# Editing a nanobody against a Cupriavidus head decoration protein

The target is the head decoration protein from Cupriavidus: MQILQEGNHTAEFLLSEGPGQISREQGVLAPTAAALPSGQVLAKNADGKFEPFEEADVATQPAEAVLYGAVPASAVDQPISYIARLAEVAQARLTGYTIAAKAGLASKNIIVR

The starting nanobody, numbered sequentially along the chain: QVQLQESGGGLVQAGGSLRLSCAVSGSISRILVVDWYRQAPGKQRELVASLDGDGNPDYADSVKGRFTITRDNAKNTVYLQMNSLKPEDTAVYYCHAVVLLPGNPIEGSNYWGQGTQVTVSS

This is the structural model for those sequences.
Amino acid sequence: MQILQEGNHTAEFLLSEGPGQISREQGVLAPTAAALPSGQVLAKNADGKFEPFEEADVATQPAEAVLYGAVPASAVDQPISYIARLAEVAQARLTGYTIAAKAGLASKNIIVR
Amino acid sequence: QVQLQESGGGLVQAGGSLRLSCAVSGSISRILVVDWYRQAPGKQRELVASLDGDGNPDYADSVKGRFTITRDNAKNTVYLQMNSLKPEDTAVYYCHAVVLLPGNPIEGSNYWGQGTQVTVSS
């Protein structure tokens, strides 16, 4: 018997989600200089593409999503899967989270625990 | 029609105290989160304190132990008690809230107040 050890990073932030994949969406991530892990807090830019959340930009680009599957660095846009709504997430397992992200995530009914 | 109204700002000497109020008015079902932000001249807006719907507060490191955020559920009003004020606390303080509107029980709506000036003199 082969013992499979699943990596413990994908969706470790996710405590609960809505039924039938209602919480997940597909989107576009703008170019990134670094790989982004599962649990990266995301915001949208003016073009409607996702970027890592930055507290300095909170008034115009509030947090609104959490990256589901890790993605590599990319010089071009890349597709992502993300938590868009109706989920509970573990604060300790998020990347790029600050207190300023809480309100934006809450507006999508993404509850930080 | 939802409005956030800050009050309680003013001039105070270092070491003094102020209490800011943020009254949320208009047709809402529930307040999910209320935050206080501040913006000093030449600086970016920064979060100071946050209070979620369960009553759990969070604070920026620069104000922990000096500021306290609380809520009066009967009045839909959130307070920021600011003690041991320092000149670096001088800023315009903004209330920000995420609320559920009647007819949308799932997605919150964001609102900002106009701001109230706090000036701490040395």

Every structure and outcome here is a computed prediction, and none rests on a binding measurement.

## Round 1: Asp58 to Glu and Gly103 to Asp

The binder's Asp58, in CDR2, rests against target Ile99 and forms a salt bridge with target Lys102. Its Gly103, in CDR3, has no lasting contact with the target.

The pair is computed to be favorable, and both edits carry forward. Glu58 keeps the same partners, Asp103 stays clear of the target, and the binder's framework Trp112 gains contact with target Val58. The longer glutamate may reach the lysine more comfortably, but neither edit is tested alone, so neither can take the credit.

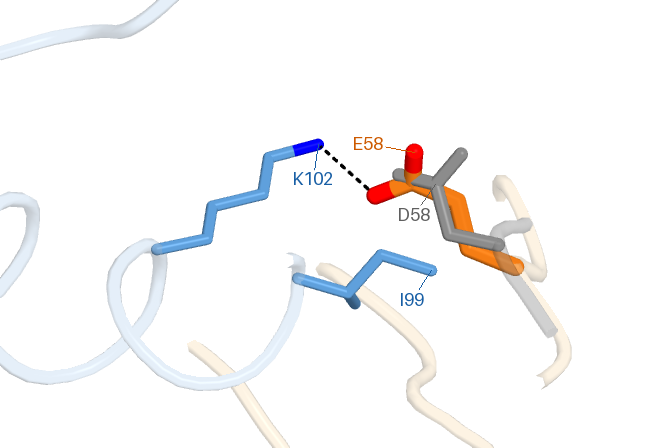
Asp58 to Glu, with the old side chain in gray, the new one in orange and target Ile99 and Lys102 in blue. In every panel, a dashed line is a polar contact in that particular model; a bond that most other predictions lack is treated as absent in the text.

## Round 2: Leu32 to Asn

Leu32, in the binder's CDR1, only grazes target Ala106 and Ser107.

Predicted binding is sharply reduced relative to the best design so far, so leucine stays. Asn32 retains just a faint contact with Ala106. That small difference does not explain so large a drop. Possibly the hydrophobic leucine helps support the binder's own loops.

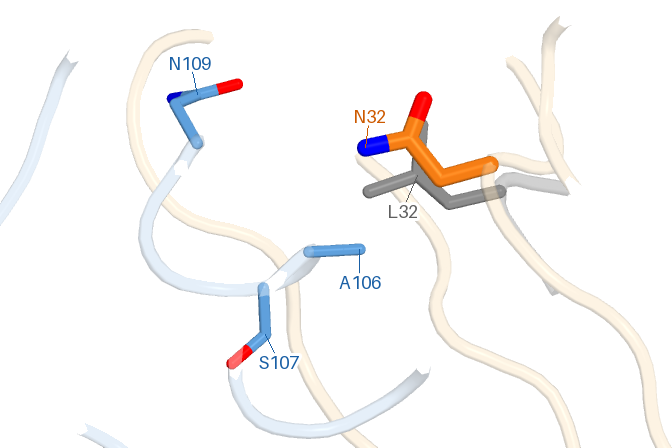
Leu32 to Asn, shown with target Ala106, Ser107 and Asn109.

## Round 3: Ile106 to Thr

The binder's Ile106, in CDR3, hydrogen bonds through its backbone to target Asn109.

Predicted binding is essentially unchanged, and the edit is not kept. Thr106 makes the same hydrogen bond. Because the interaction uses the main chain, swapping one beta-branched side chain for another probably matters little.

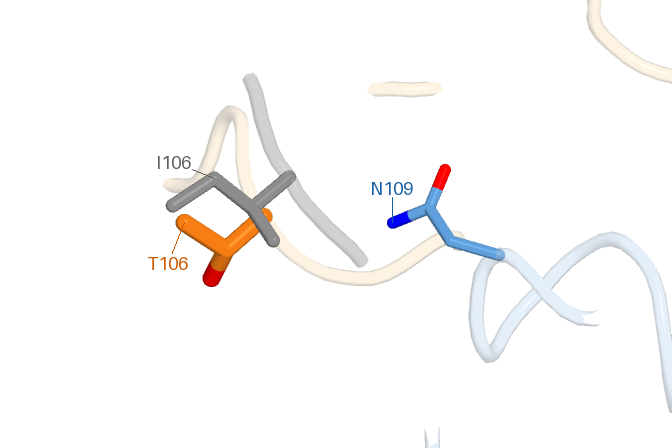
Ile106 to Thr, next to target Asn109.

## Round 4: Ser50 to Asp

Ser50, in the binder's CDR2, has only marginal contact with target Ile99.

The variant comes out about level in the prediction, so serine remains. Asp50 does sit more firmly against Ile99, and it forms a salt bridge with target Lys102. However, that lysine already has acidic partners in the binder's Asp52 and Glu58. Another may only just repay the cost of stripping water from its charge.

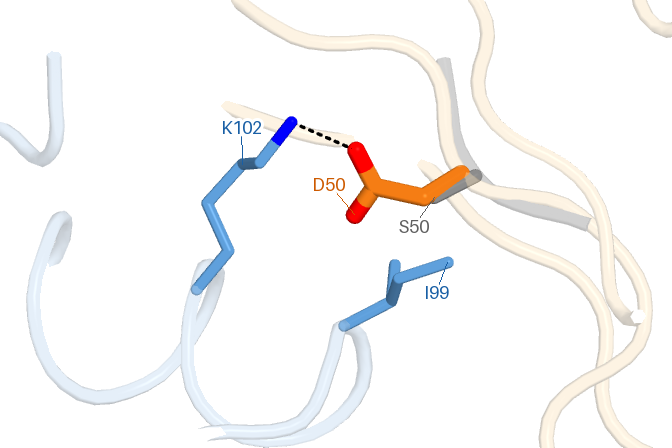
Ser50 to Asp, with target Ile99 and Lys102.

## Round 5: Ile106 to Val and Glu107 to Pro

These edits are neighbors in the binder's CDR3, where Ile106 makes its backbone hydrogen bond to target Asn109 and Glu107 forms a salt bridge with target Lys108.

Together they come out behind in the prediction and are dropped. Both interactions disappear, leaving Val106 brushing Asn109 and Pro107 brushing target Ser107. Proline restricts backbone angles and could pull this stretch out of alignment, although the valine's share cannot be separated out.

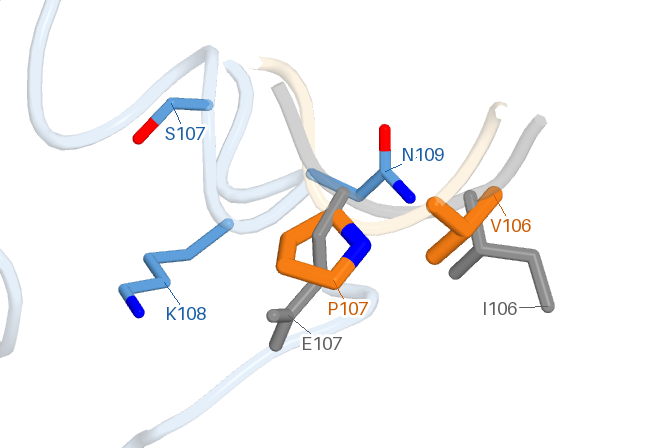
Ile106 to Val and Glu107 to Pro, with target Ser107, Lys108 and Asn109.

## Round 6: Tyr59 to Ile and Gly108 to Asn

The binder's Tyr59, in CDR2, lightly touches target Ile99. Its Gly108, in CDR3, forms a main-chain-to-main-chain hydrogen bond with target Ser107.

This combination is computed to be strongly unfavorable and is discarded. The variant has no reliable placement on the target, so there are no new contacts to read. Backbones that approach this closely may leave little room for a side chain at 108, but the tyrosine edit could also contribute.

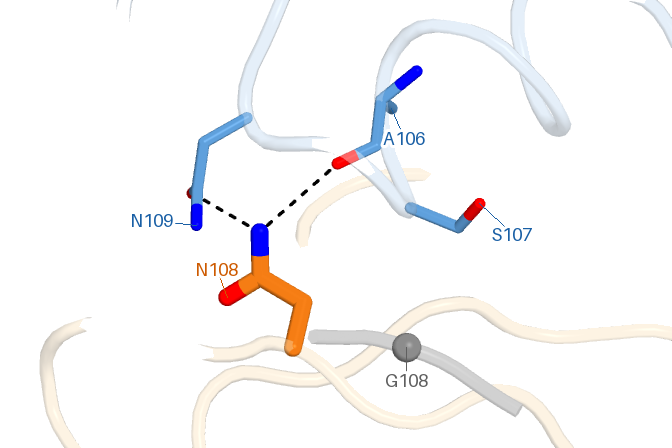
Gly108 to Asn, with target Ala106, Ser107 and Asn109.

## Round 7: Asp52 to Gly and Glu58 to Ser

In the binder's CDR2, Asp52 and Glu58 both form salt bridges with target Lys102, and Glu58 also lies against target Ile99.

Predicted binding is greatly reduced, so both acids stay. No dependable binding arrangement emerges. A plausible reading is that Lys102 needs a negative partner nearby, though glycine could also loosen CDR2. This pair of edits cannot show whether either acid would suffice alone.

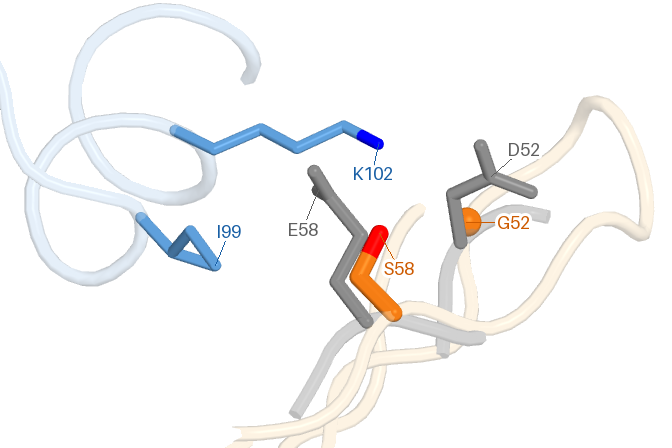
Asp52 to Gly and Glu58 to Ser, with target Ile99 and Lys102.

## Round 8: Gly108 to Ser

Here the only residue changed is the binder's Gly108, whose backbone hydrogen bonds to that of target Ser107.

The variant falls far behind in the prediction and is set aside. Even with so small a side chain, its position on the target becomes uncertain. This isolates the glycine as important, probably because it fits a tight space or adopts backbone angles that other residues find costly.

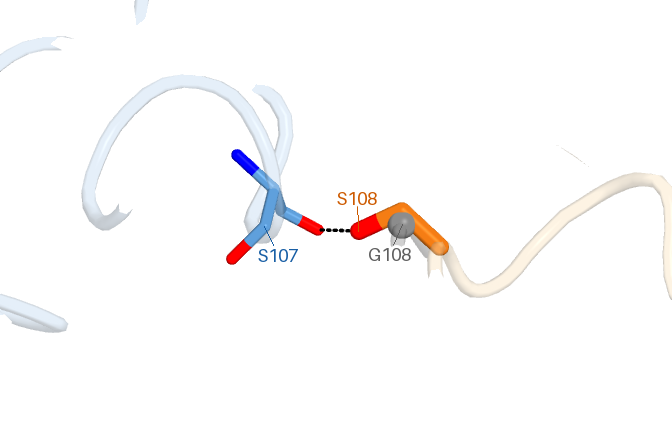
Gly108 to Ser, beside target Ser107.

## Round 9: Ser50 to Arg

The binder's small Ser50 sits just within reach of target Ile99.

Arginine is computed to be highly unfavorable and is not adopted. The prediction no longer settles on a trustworthy complex. Aspartate at this position was tolerated and reached target Lys102, so arginine would likely bring a positive charge close to that lysine, along with much more bulk.

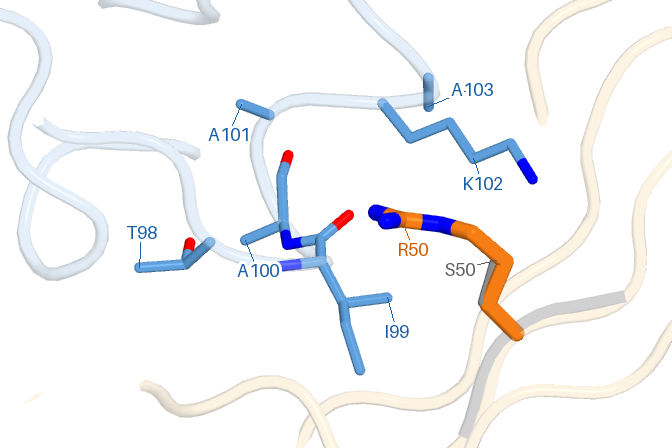
Ser50 to Arg, overlaid on the earlier design's pose, with the target stretch from Thr98 to Ala103.

## Round 10: Val33 to Phe and Ser50 to Arg

Val33, in the binder's CDR1, rests on target Ala103 in a helix, while the binder's Ser50 skims target Ile99.

Predicted binding is much reduced, and the pair is dropped. There is no credible bound structure to inspect. Arg50 produced the same outcome alone, so it is enough to account for this one, and we learn little about the phenylalanine.

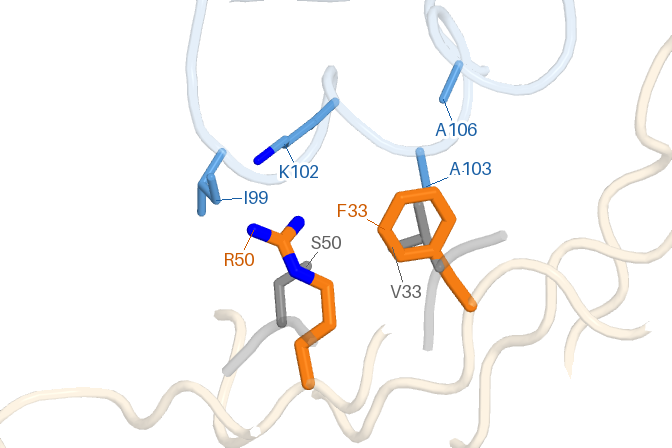
Val33 to Phe and Ser50 to Arg, with target Ile99, Lys102, Ala103 and Ala106.

## Round 11: Gly108 to Asp

This edit puts an acid in place of the binder's Gly108, which meets target Ser107 backbone to backbone.

It comes out far behind the best design so far in the prediction, and glycine is retained. The binder again lacks a well-defined placement. Target Lys108 is nearby, but any attraction to it apparently cannot make up for losing glycine's small size or conformational freedom.

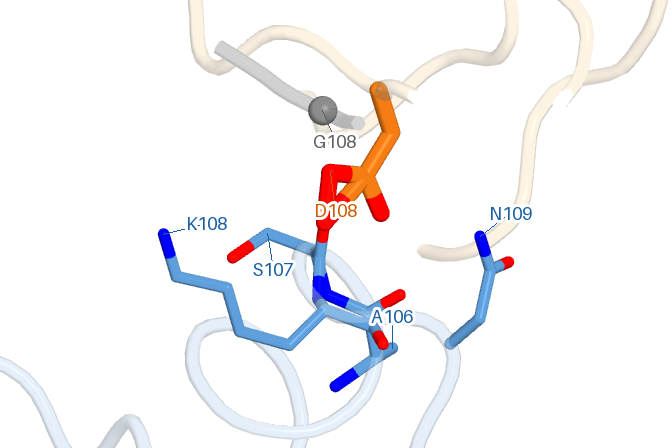
Gly108 to Asp, with target Ala106, Ser107, Lys108 and Asn109.

## Round 12: Leu32 to Glu

The binder's Leu32 makes glancing contact with target Ala106 and Ser107.

Glutamate is computed to be unfavorable, though less so than asparagine, and is not kept. Glu32 preserves those light contacts and also grazes target Asn109, so the contacts do not explain the loss. With both polar replacements faring worse, leucine's hydrophobic character seems useful here.

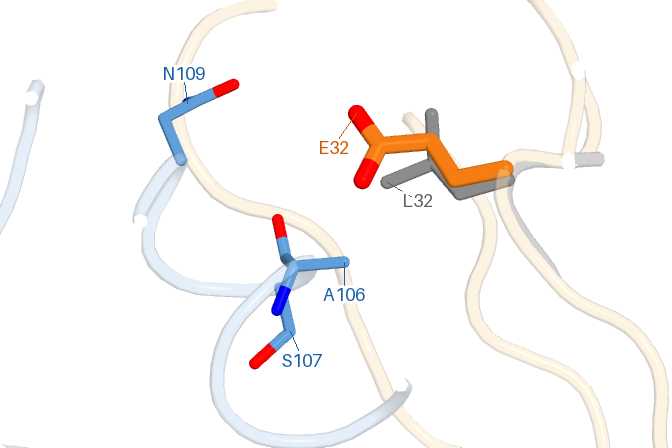
Leu32 to Glu, with target Ala106, Ser107 and Asn109.

## Round 13: Glu58 to Trp and Val98 to Ile

The binder's Glu58 lies against target Ile99 and pairs with target Lys102. Its Val98, in CDR3, nestles against target Ala103 and Ser107.

Predicted binding drops steeply, and neither edit is kept. The modelled complex is too uncertain to interpret. Tryptophan removes a charge partner for Lys102 and adds bulk, while isoleucine could crowd a close fit against the helix. Either or both might be responsible.

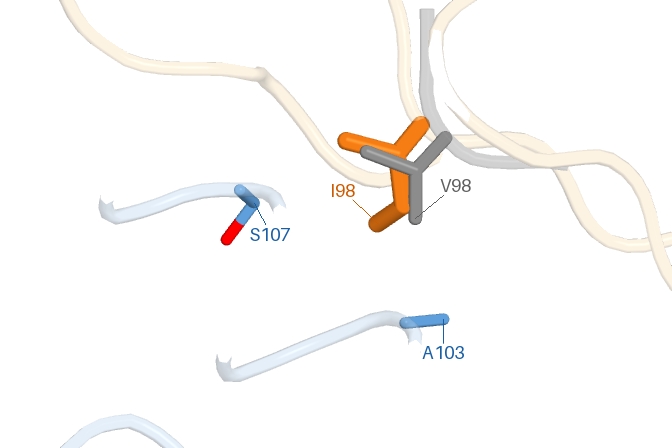
Val98 to Ile, with target Ala103 and Ser107.

## Round 14: Gly108 to Pro

The binder's Gly108, with its main-chain hydrogen bond to target Ser107, now becomes the most constrained residue available.

The variant comes out behind in the prediction, by less than the serine or aspartate versions, and is not carried forward. It still has a defined position on the target, but a shifted one. Pro108 presses against Ser107 and target Asn109 without the hydrogen bond.

In CDR1, Leu32 gains target Ile111, and Val33 gains target Lys102 and Ala106. In the framework, Tyr37 loses target Val58 and Ala100, and Gln44 loses target Ala56. Proline is rigid and has no backbone NH, so the binder probably accommodates it by moving, at the expense of framework contacts.

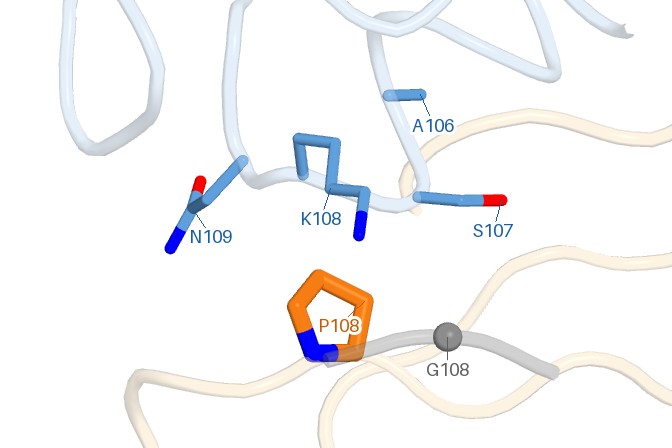
Gly108 to Pro, with target Ala106, Ser107, Lys108 and Asn109.

## Round 15: Tyr59 to Leu and Gly108 to Leu

The binder's Tyr59 brushes target Ile99, and its Gly108 hydrogen bonds to the backbone of target Ser107.

The two leucines are computed to be very unfavorable and are discarded. No convincing docked arrangement remains. Losing the glycine is a likely cause, given the single edits at 108. Tyr59 is never changed alone, so its importance stays unknown.

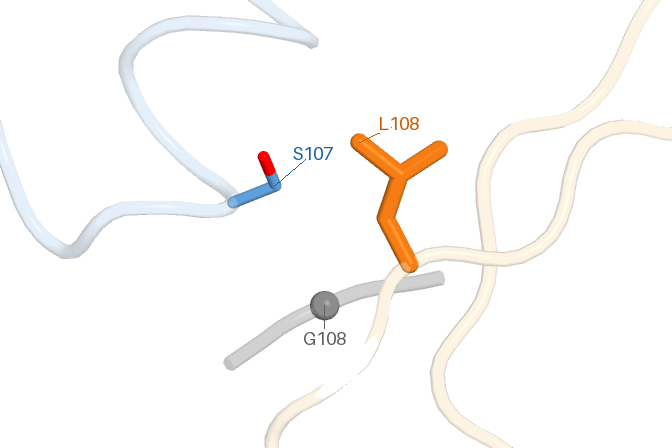
Gly108 to Leu, beside target Ser107.

## Round 16: Asn110 to His

Asn110, in the binder's CDR3, makes only slight contact with target Ser107.

Predicted binding is greatly improved, and this variant becomes the best design so far. His110 lies against target Pro62 and Ser107 and also hydrogen bonds to Ser107. The imidazole ring seems well suited to this spot, offering a flat face to the proline in the target's loop and a polar nitrogen to the serine in its helix.

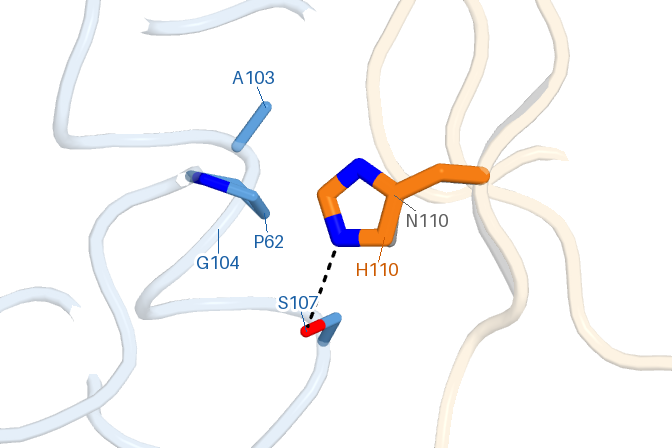
Asn110 to His, with target Pro62, Ala103, Gly104 and Ser107.

## Round 17: Glu107 to Thr

In the design that now carries His110, the binder's Glu107 forms a salt bridge with target Lys108.

Predicted binding is about the same, and glutamate stays. Thr107 gives up the salt bridge and only skims target Ser107 and Lys108. The charge pair therefore seems to add little, as is common where water competes for the charges. This also suggests that the loss in round 5 had more to do with the backbone than with the missing charge.

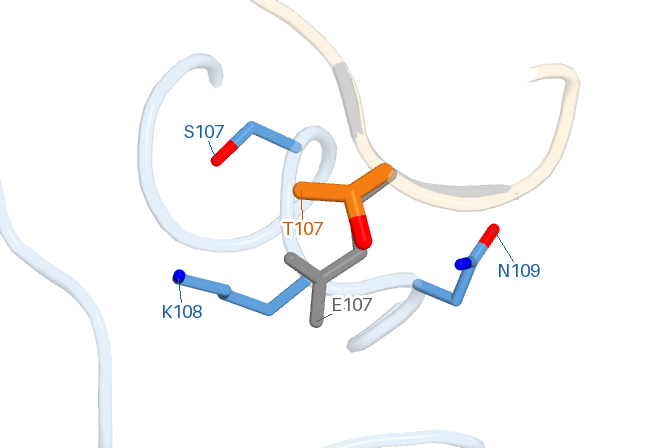
Glu107 to Thr, with target Ser107, Lys108 and Asn109.

## Round 18: Val33 to Phe

The binder's Val33, which sits against target Ala103, is edited this time with Ser50 left in place.

The variant comes out ahead in the prediction and is kept. Phe33 spreads across target Lys102, Ala103 and Ala106, while the binder's Asp52 loses its salt bridge to Lys102. The ring probably covers the small alanines and the lysine's hydrocarbon stem well enough to outweigh that loss, with the binder's Glu58 still pairing with the charge. In round 10, Arg50 likely masked this benefit.

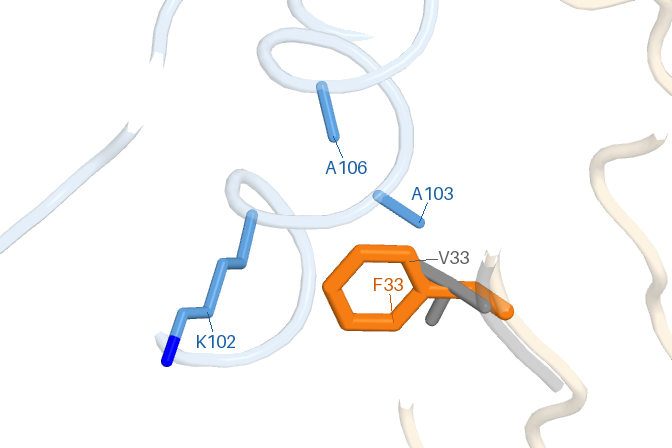
Val33 to Phe, with target Lys102, Ala103 and Ala106.

## What this target wants from a binder

The best design overall combines Val33 to Phe, Asp58 to Glu, Gly103 to Asp and Asn110 to His. It comes out far ahead of the starting nanobody in the prediction, with a confidently modelled interface.

Its sequence is: QVQLQESGGGLVQAGGSLRLSCAVSGSISRILFVDWYRQAPGKQRELVASLDGDGNPEYADSVKGRFTITRDNAKNTVYLQMNSLKPEDTAVYYCHAVVLLPDNPIEGSHYWGQGTQVTVSS

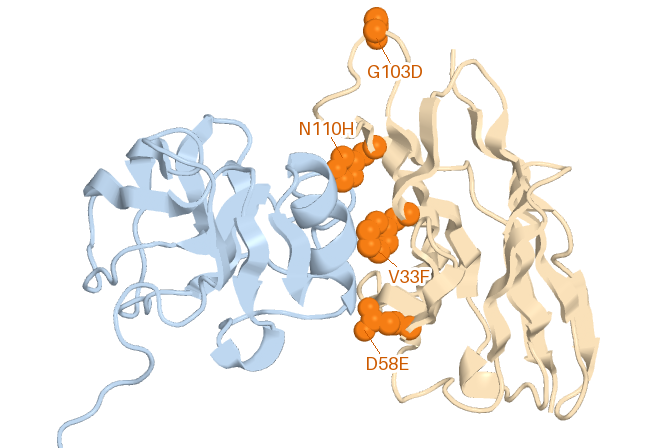
The final complex, with the target in pale blue, the binder in pale orange and the side chains that differ from the start as orange spheres.

The predictions favor close coverage of the target's helical surface from Ile99 to Lys108. An aromatic ring at binder position 33 covers target Lys102, Ala103 and Ala106, and the binder's compact Val98 fits against Ala103 and Ser107. Histidine at binder position 110, the source of the largest predicted gain, combines packing on target Pro62 with a hydrogen bond to Ser107.

They also favor an acid facing target Lys102, supplied in the final design by Glu58. An extra acid at binder position 50 brings no predicted gain, and the salt bridge to target Lys108 appears dispensable.

In CDR3, the preference is for glycine at 108 and a backbone that can hydrogen bond to target Ser107 and Asn109. The binder's side chains at 106 and 107 are more forgiving, each tolerating threonine.

The framework carries part of the modelled interface too. Its Tyr37 meets target Val58 and Ala100, Gln44 meets Ala56, and Trp112 meets Val58 and Ala59. Its Leu47 rests on target Ile99 and Ala100 and makes a backbone hydrogen bond to Glu55. None of these framework residues is edited, so their best identities are untested.

On the binder, the predictions argue against replacing Gly108, putting arginine at 50, or exchanging Leu32 for a polar residue. On the less direct evidence of paired edits, they also discourage proline at 107, added bulk at 58 and 98, and removing Asp52 and Glu58 together.